# Engineering an antibody Fv against a Sporichthya ATP-binding protein

The target is an ATP-binding protein from Sporichthya, and the sequence used here may represent a single domain of it. The binding site lies mainly on beta strands and their adjoining loops.

Target sequence: MKPRRPAAPRSFVSPFDRPPEVAAEPEVYELGDRVSHDSYGIGTVYALENGAAVTVDFSSGDKRRFTLPCAKLCRL

Starting Fv: VH: QVQLVESGGGVVQPGRSLRLSCAASGFTISSYIMHWVRQAPGKGLEWVAVMWLNGDNKDYVDSVKGRFTISRDNSKNTLYLQMNRLRAEDTAVYYCARERQVPLGPRGIDGQYHIDVWGQGTTVTVSS VL: DIQMTQSPSSLSASVGDRVTITCRASQGVDNFLGWYQQKPGKAPKRLIYAASNLDSGVPSRFSGSGSGTEFTLTISSVQPEDFVTYYCLQNQITPYTFGGGTKVEIK

Co-folded model of the target and the binder:
């Protein structure tokens, strides 16, 4: 019998080698955290809503609410 | 039964202060996002202030920043709006409102936001 | 600040008509848009949250659509109790802002 199984994935798969996939837990934000948004740049966590949403104070002066998880938002 | 009741409105001269109260019953005020919304006579609705779940986190419409302060007293289950240096343009019916986050559902009601309960309003008139 | 432009400011309709109300945001607000109904002398009542989700106990003739900058409230067959004023609210960017309102009047 010829064993035919895919090779095991490498332990450090490059993001460029696989399609996007949500596998990680959402970020946990705290008041005053510095964050980066792909579209709005760098801001500071201004308000929290029990893990459901976060309001970020961006350097533009806009305070904007995001539903969590938010793939475009990360802690710095 | 969930209810919000505003009080403390009245007729005052420009430059004076008032404190509005919003007594909550049927729920714990510190578990919800709370708002003040006003409506000038014959006009539309205007959002005034929010207090997020952390009671230190607040924001205001620009026209009231530095003059109005939203606060709460958890032991009295009551929201407040301290209004200083009142102006004629602050004349309105003032509503307090509760914003409820929906429970997580199996299919993505996650992060839904809505004001679900309003008080009946209290009237503030600022005139000479 | 986000300007919410609501149109029309008023409209006339007969019972059974389809009514469409539009809100346009000066910046994208994703789906952070609610629709509220206000009867004279009363506090507002929520109809729609998150642009398109019908609130519990609201008749199915009400629907919401849109995302980003353009949003629509539709009443598929207007009833006698629907001849009141409607507001949109964006709640993504403080200061949160209401549209100017639409008064729906009986023809």
């Amino acid at each position: 019998m010829k064993p035919r199984r895919p090779a095991a994935p490498r332990s450090f798969v490059s993001p460029f080698d696989r399609p996007p996939e949500v596998a990680a837990e959402p970020e946990v934000y705290e008041l005053g955290d510095r964050v980066s948004h792909d579209s709005y740049g760098i801001g500071t966590v201004y308000a929290l809503e029990n893990g459901a949403a976060v309001t970020v104070d961006f350097s533009s002066g806009d305070k904007r609410r995001f539903t969590l998880p938010c793939a475009k938002l990360c802690r710095l | 039964q969930v209810q919000l009741v505003e009080s403390g409105g009245g007729v005052v001269q420009p430059g004076r202060s008032l404190r509005l109260s919003c007594a909550a019953s049927g729920f714990t005020i510190s578990s919800y996002i709370m708002h003040w919304v006003r409506q000038a006579p014959g006009k539309g609705l205007e959002w005034v202030a929010v207090m997020w779940l952390n009671g230190d986190n607040k924001d205001y419409v620009d026209s009231v920043k530095g003059r109005f302060t939203i606060s709460r007293d958890n032991s009295k289950n009551t929201l407040y709006l301290q209004m200083n240096r009142l102006r004629a343009e602050d004349t309105a019916v003032y509503y307090c409102a509760r914003e409820r986050q929906v429970p997580l559902g199996p299919r993505g009601i996650d992060g839904q936001y809505h004001i679900d309960v309003w008080g009946q309003g209290t009237t503030v008139t600022v005139s000479s | 600040d986000i300007q919410m432009t609501q149109s029309p400011s008023s409209l006339s309709a007969s019972v059974g008509d389809r009514v469409t109300i539009t809100c346009r945001a000066s910046q994208g607000v994703d789906n952070f848009l609610g629709w509220y109904q206000q009867k004279p002398g009363k506090a507002p009542k929520r109809l729609i949250y998150a642009a398109s989700n019908l609130d519990s106990g609201v008749p199915s003739r009400f629907s919401g659509s849109g995302s980003g900058t353009e949003f629509t409230l539709t009443i598929s067959s207007v009833q006698p109790e629907d001849f009141v004023t409607y507001y949109c609210l964006q709640n993504q960017i403080t200061p949160y802002t209401f549209g100017g309102g639409t008064k729906v009047e009986i023809k």

Numbering runs sequentially along each chain rather than by an antibody scheme. Antibody residues are marked heavy or light, and unmarked residues belong to the target. At the start, the heavy chain mostly faces the target from Tyr46 to Asn50, while the light chain lies along Asp62 to Phe66. All structures and outcomes are computational predictions, and none has been confirmed by experiment. Each variant is made from, and compared with, the best design so far, called the working design.

1. Light Y96L replaces a CDR-L3 tyrosine that only grazes the target's Arg65. When it is modeled, the complex is destabilized, and the tyrosine stays. Leucine makes no lasting target contact, although light Gln27 gains a hydrogen bond to Arg64. The contacts do not explain the loss; the ring may support the antibody's own structure.

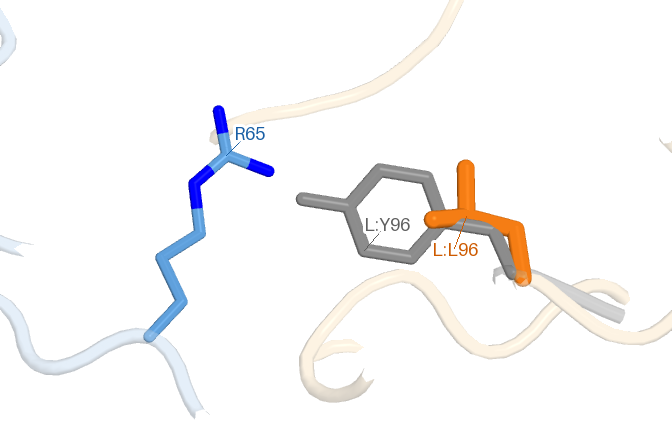
Light Y96L is shown near Arg65, with the old side chain in gray, the new one in orange and the target in blue. The close-ups each come from a single predicted structure, whose polar contacts are dashed; the text goes by what most predictions agree on, which may be fewer bonds.

2. Heavy W52L removes a CDR-H2 tryptophan that rests against Tyr46, Ala47 and Thr55. The replacement seems to diminish predicted affinity greatly and is dropped. The antibody can no longer be placed reliably on the target, probably because leucine cannot cover the strand surface that the broad indole ring spans.

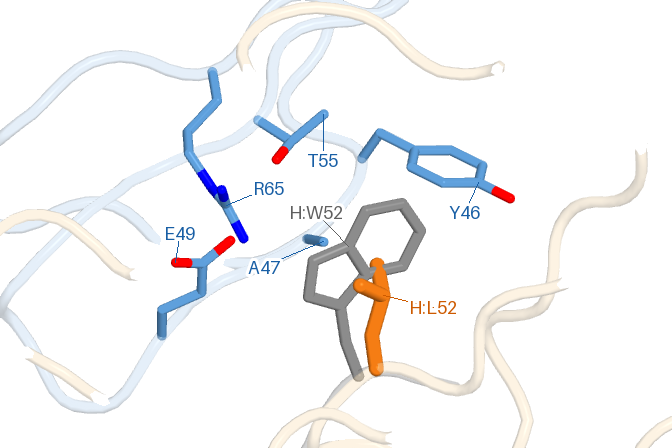
Heavy W52L is shown with target Tyr46, Ala47, Glu49, Thr55 and Arg65.

3. Light N91D alters a CDR-L3 asparagine whose backbone hydrogen-bonds to Arg65. The predicted binding call is a gain, and the variant becomes the working design. Aspartate keeps that bond and adds a salt bridge to the same arginine. Elsewhere, light Phe32 reaches Thr67, and heavy Glu99 comes close to the similarly charged Glu49. The salt bridge, gained with little change in shape, is a plausible source of the benefit, though it need not be the only way to improve on asparagine.

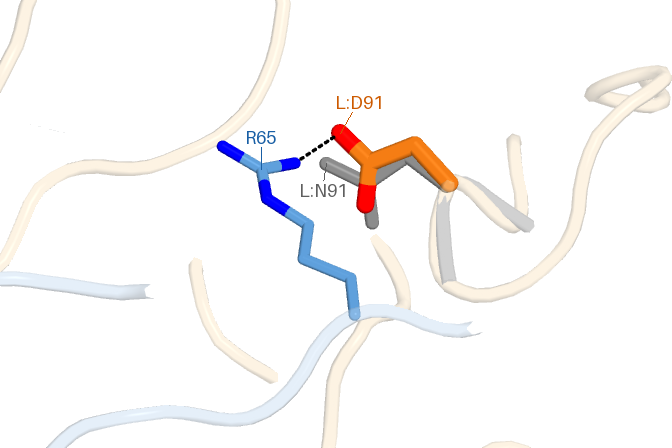
Light N91D is shown with target Arg65.

4. Heavy D110G removes a CDR-H3 side chain that has no consistent target contact. Swapping in glycine is expected to leave an equally good binder, so the working design is unchanged. Glycine likewise forms no stable contact, suggesting that the carboxylate contributes little here.

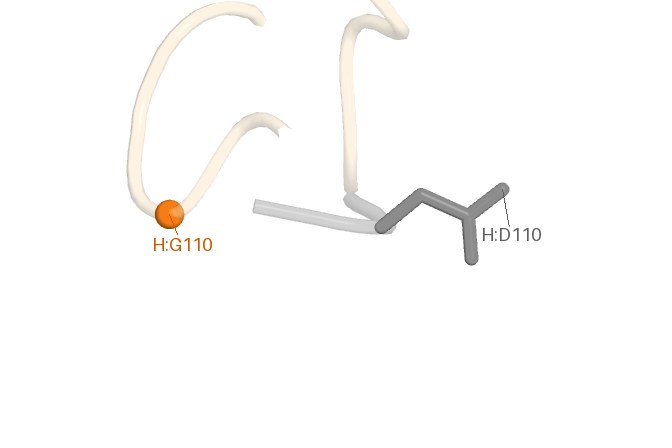
Heavy D110G is shown with the old binder laid onto the new pose and no target residue near enough to draw.

5. Light F32E puts glutamate in place of a CDR-L1 phenylalanine lying against Arg65, Phe66 and Thr67. In the model, the complex is greatly destabilized, and the replacement is discarded. No dependable binding arrangement emerges. An acid might seem a natural partner for arginine, but this patch appears to need a flat, nonpolar surface.

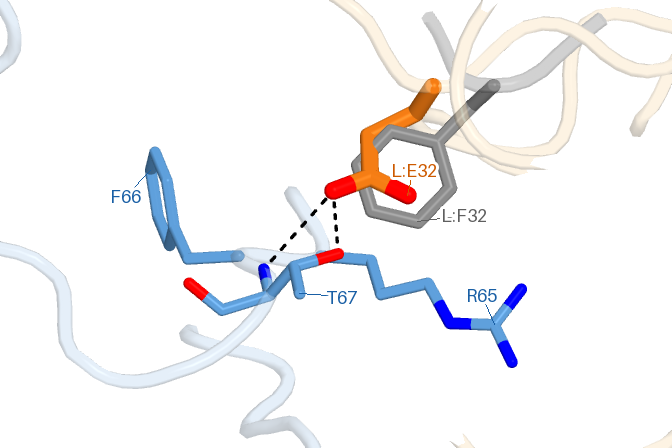
Light F32E is shown with target Arg65, Phe66 and Thr67.

6. Heavy I33Y/W52Y/Q101H is combined with light I93D. Beforehand, heavy Ile33 and heavy Gln101 touch Glu49, heavy Trp52 covers Tyr46 and Ala47, and light Ile93 leans on Arg64. The set seems to diminish predicted affinity sharply and is not kept. The variant's position on the target is uncertain. Losing the tryptophan is a reasonable suspect, given variant 2, but the effects cannot be separated.

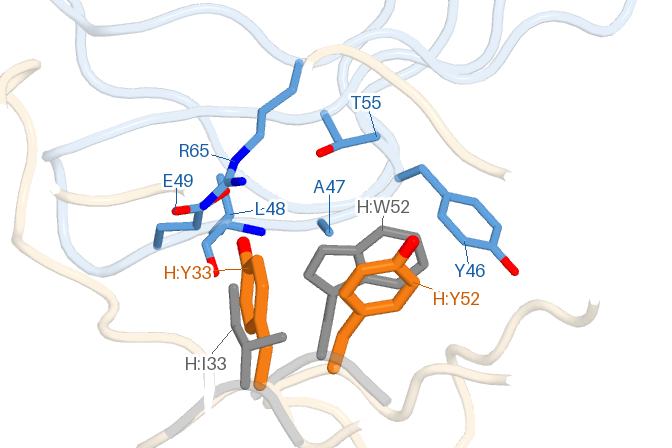
Heavy I33Y/W52Y is shown with the variant laid onto the earlier design's pose, beside target Tyr46, Ala47, Leu48, Glu49, Thr55 and Arg65.

7. Heavy V102T/D110G/G111I is combined with light G28N. Heavy Val102 brushes Ala52, the other two heavy positions make no regular contact, and the backbone of light Gly28 hydrogen-bonds to Arg64. The computed binding call is a gain, and all four replacements enter the working design. Light Asn28 keeps the backbone bond, heavy Gly110 just reaches Thr67, and neither heavy Thr102 nor heavy Ile111 holds a contact in this model. These small differences do not explain the gain. A change in CDR-H3 conformation is possible, but no single replacement can be credited.

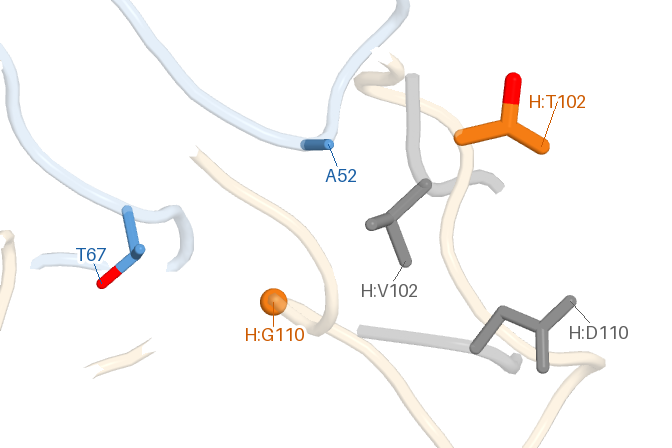
Heavy V102T/D110G is shown with target Ala52 and Thr67.

8. Heavy Y113S is combined with light F32D/D91Q/I93W. Heavy Tyr113 touches Thr67, light Phe32 covers Arg65 and Phe66, light Asp91 pairs with Arg65, and light Ile93 meets Asp62 and Arg64. Swapping in this set is predicted to leave a much weaker binder, so the working design stands. The model cannot settle on a complex. An acid at light position 32 recalls variant 5, although the other replacements may also contribute.

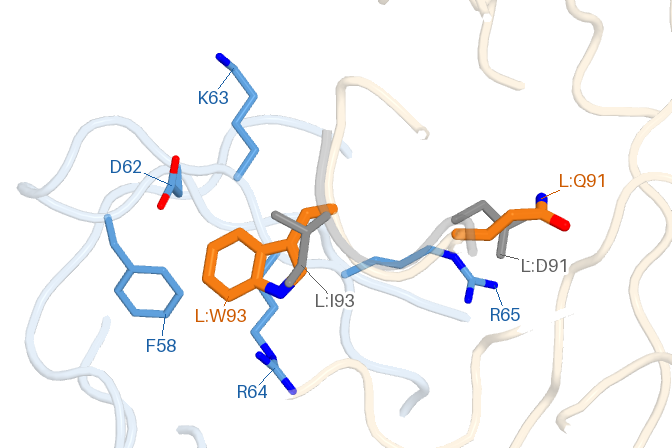
Light D91Q/I93W is shown with target Phe58, Asp62, Lys63, Arg64 and Arg65.

9. Heavy Q101Y replaces a CDR-H3 glutamine that lies against Glu49. When it is modeled, the complex is destabilized, and glutamine is retained. Tyrosine loses that contact and finds no lasting substitute. A slender, flexible polar side chain probably fits beside the glutamate more easily than a rigid ring.

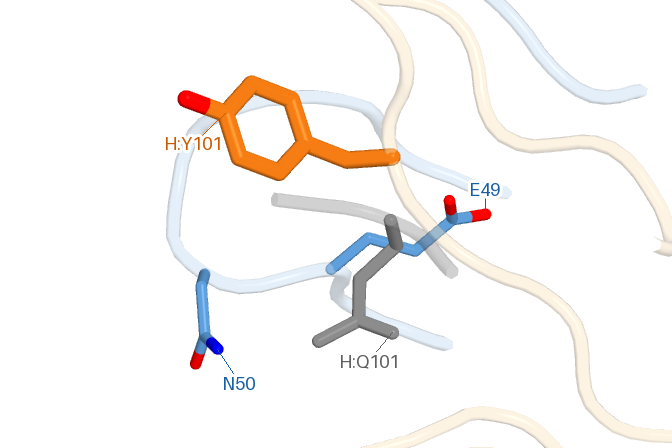
Heavy Q101Y is shown with target Glu49 and Asn50.

10. Light D91Y exchanges the aspartate that holds Arg65 through a salt bridge and a backbone hydrogen bond. It seems to leave predicted affinity intact, and the working design keeps aspartate. Tyrosine only skims the arginine, while heavy Gln101 gains a hydrogen bond to the backbone of Asn50. The salt bridge therefore appears dispensable, perhaps because adjustments elsewhere compensate.

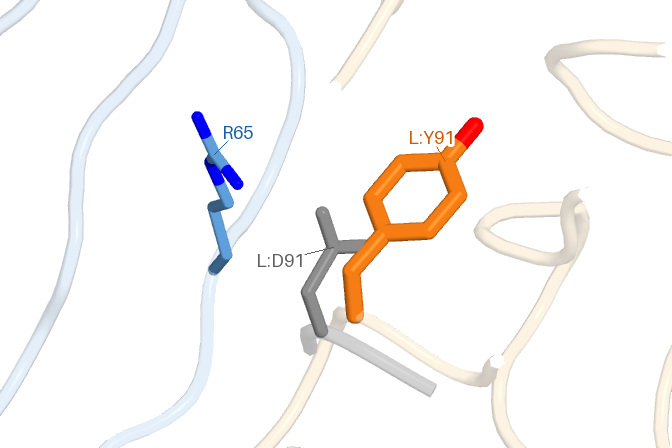
Light D91Y is shown with target Arg65.

11. Heavy L53R introduces arginine where a CDR-H2 leucine rests on Glu49. The predicted binding call is a large loss, and leucine stays. Arginine hydrogen-bonds to Asn50 but forms no salt bridge with Glu49. The new bond probably fails to repay the lost packing and the cost of drawing a charged group out of water.

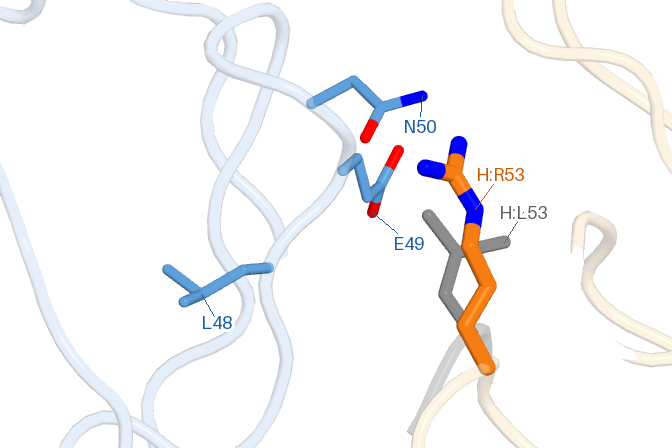
Heavy L53R is shown with target Leu48, Glu49 and Asn50.

12. Heavy N57Y replaces a CDR-H2 asparagine that sits against Tyr46 and hydrogen-bonds to its backbone. Swapping in tyrosine is expected to leave a far weaker binder, and the variant is set aside. The ring touches Leu31 and Tyr46, but the hydrogen bond is gone. A short polar group that can reach the target backbone seems to matter more here than added bulk.

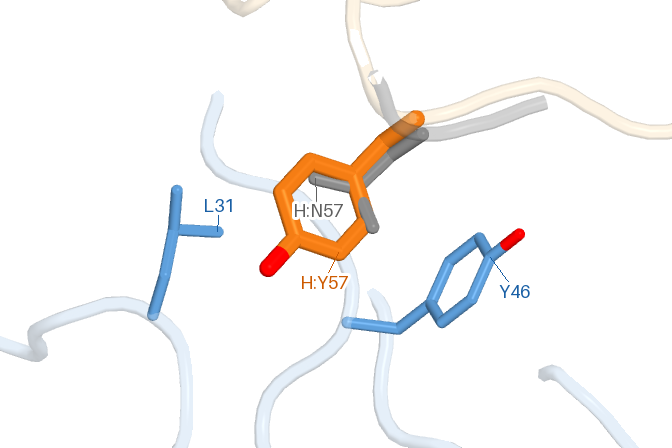
Heavy N57Y is shown with target Leu31 and Tyr46.

13. Heavy I33N/N57S/P106I is combined with light Q92L. Heavy Ile33 touches Glu49, heavy Asn57 bonds to the Tyr46 backbone, heavy Pro106 has no regular contact, and light Gln92 both packs against and hydrogen-bonds to Arg64 and Arg65. The modeled complex is strongly destabilized, and none of the set is kept. Heavy Asn33 hydrogen-bonds to Glu49, and heavy Ser57 preserves the bond to Tyr46. Light Leu92 still touches Arg64 and pairs with the Arg65 backbone, but lacks the side-chain hydrogen bonds. Light Gln27 and light Asn28 also release Arg64, and light Phe32 leaves Phe66. These losses may outweigh new heavy-chain packing on Glu49 and Lys63, though the variant isolates no single cause.

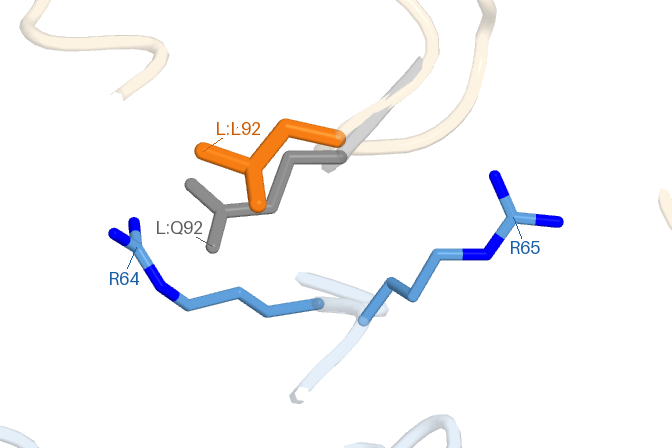
Light Q92L is shown with target Arg64 and Arg65.

14. Heavy Y113L replaces a CDR-H3 tyrosine that contacts Thr67. It seems to enhance predicted affinity and joins the working design. Leucine itself has no persistent target contact, but heavy Trp52 now reaches Glu49 and Arg65, and heavy Asp59 hydrogen-bonds to Tyr46. The benefit is probably indirect, with the smaller side chain letting CDR-H2 settle more closely on the target.

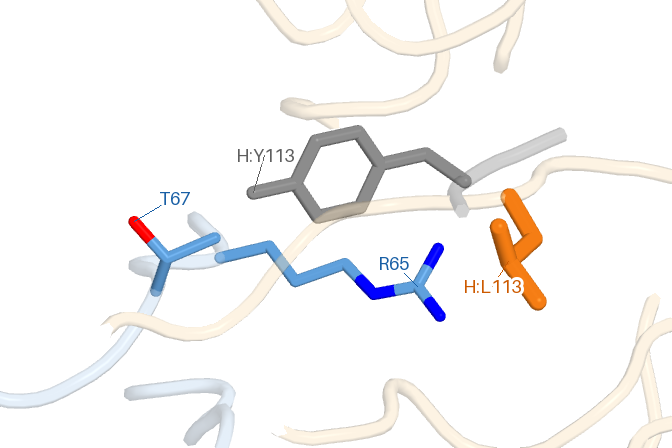
Heavy Y113L is shown with target Arg65 and Thr67.

15. Light Q92M changes the glutamine that lies along Arg64 and Arg65, its amide bonding to the former and to the backbone of the latter. The computed binding call is a large loss, so glutamine remains. Methionine retains only the backbone pairing with Arg65. Also lost are the bonds from light Asn28 to Arg64 and heavy Asp59 to Tyr46, and the contact of heavy Ile109 with Pro69. Since methionine is similar in size, the amide is probably what matters, consistent with variant 13.

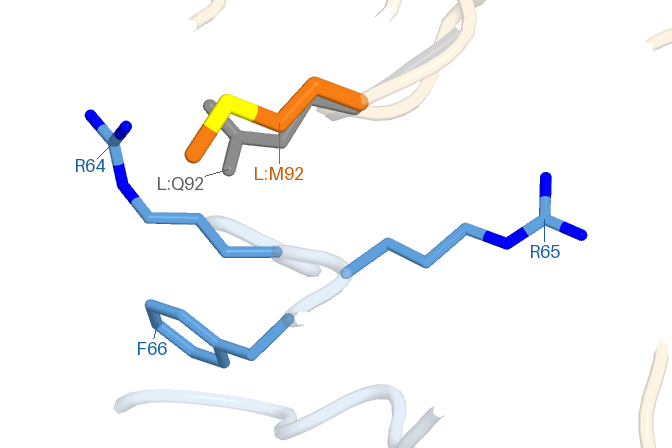
Light Q92M is shown with target Arg64, Arg65 and Phe66.

16. Light F32L puts leucine in place of the ring that spans Arg65, Phe66 and Thr67. The swap is predicted to leave a weaker binder and is not adopted. Leucine reaches only Arg65. Heavy Leu53 and heavy Asn54 pick up Glu49 and Leu31, respectively, but the contacts gained in variant 14 disappear. Together with the larger loss for glutamate, this suggests that nonpolar character helps but the ring's breadth is also needed.

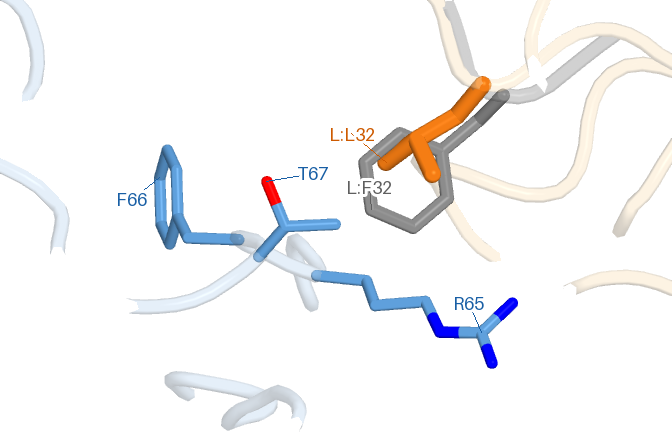
Light F32L is shown with target Arg65, Phe66 and Thr67.

17. Heavy I109V shortens a CDR-H3 isoleucine that rests on Pro69. When it is modeled, the complex is essentially unaffected, and isoleucine is retained. Valine touches the same proline, so either branched nonpolar side chain appears sufficient.

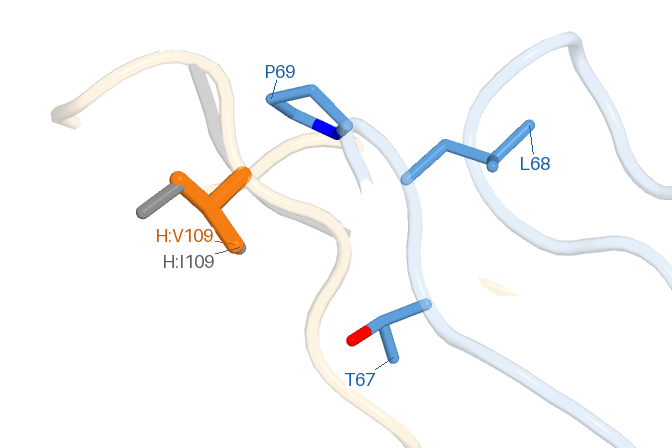
Heavy I109V is shown with target Thr67, Leu68 and Pro69.

18. Heavy N57S, now on its own, shortens the asparagine that touches Tyr46 and bonds to its backbone. It seems to leave predicted affinity intact, and the working design keeps asparagine. Serine preserves both interactions. The contacts gained in variant 14 are lost, while heavy Trp52 meets Thr55, heavy Asn54 meets Leu31, and heavy Gln101 bonds to the Asn50 backbone. The contrast with tyrosine supports a need for a small hydrogen-bonding residue, and suggests that serine alone does not account for the loss in variant 13.

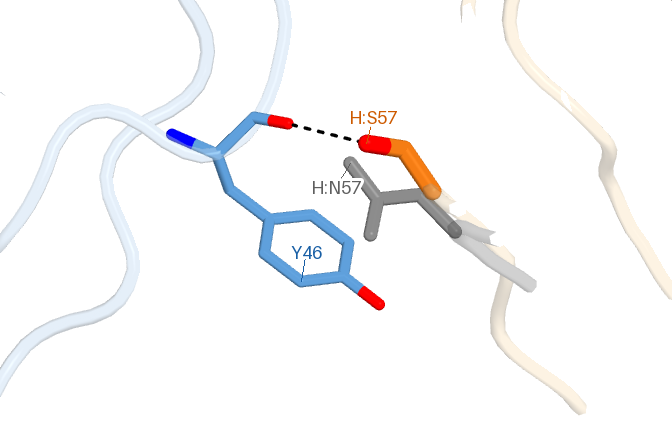
Heavy N57S is shown with target Tyr46.

The best design overall carries heavy V102T/D110G/G111I/Y113L and light G28N/N91D. It is predicted to bind far better than the starting Fv, and its interface is modeled with confidence.

Final Fv: VH: QVQLVESGGGVVQPGRSLRLSCAASGFTISSYIMHWVRQAPGKGLEWVAVMWLNGDNKDYVDSVKGRFTISRDNSKNTLYLQMNRLRAEDTAVYYCARERQTPLGPRGIGIQLHIDVWGQGTTVTVSS VL: DIQMTQSPSSLSASVGDRVTITCRASQNVDNFLGWYQQKPGKAPKRLIYAASNLDSGVPSRFSGSGSGTEFTLTISSVQPEDFVTYYCLQDQITPYTFGGGTKVEIK

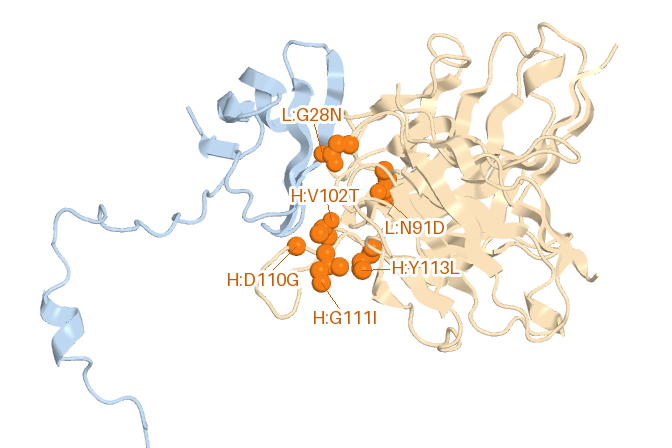
The whole final complex is shown with the target in pale blue, the binder in pale orange and the side chains that differ from the start as orange spheres.

The predictions favor a binder that holds two stretches of this target. Along Lys63 to Thr67, they favor an aromatic ring at light 32 and a glutamine amide at light 92, supported by backbone pairing from light 92 and light 94. Heavy Asp59 forms a salt bridge with Lys63, while heavy Glu99 and light Asp91 pair with Arg65, although tyrosine serves about as well at light 91.

Along Tyr46 to Asn50, they favor tryptophan at heavy 52, leucine over arginine at heavy 53, a small hydrogen-bonding residue at heavy 57, and glutamine over tyrosine at heavy 101. In the final model, heavy Thr102 also hydrogen-bonds to Glu49 and Asn50. Elsewhere in CDR-H3, leucine is preferred to tyrosine at heavy 113, and either isoleucine or valine suits heavy 109.

The changes to avoid, on these predictions, are removing the rings at heavy 52, light 32 or light 96, trading the hydrogen bonds at heavy 57 or light 92 for bulk or nonpolar surface, and replacing a packing residue with a charged one merely because the target has an opposite charge nearby.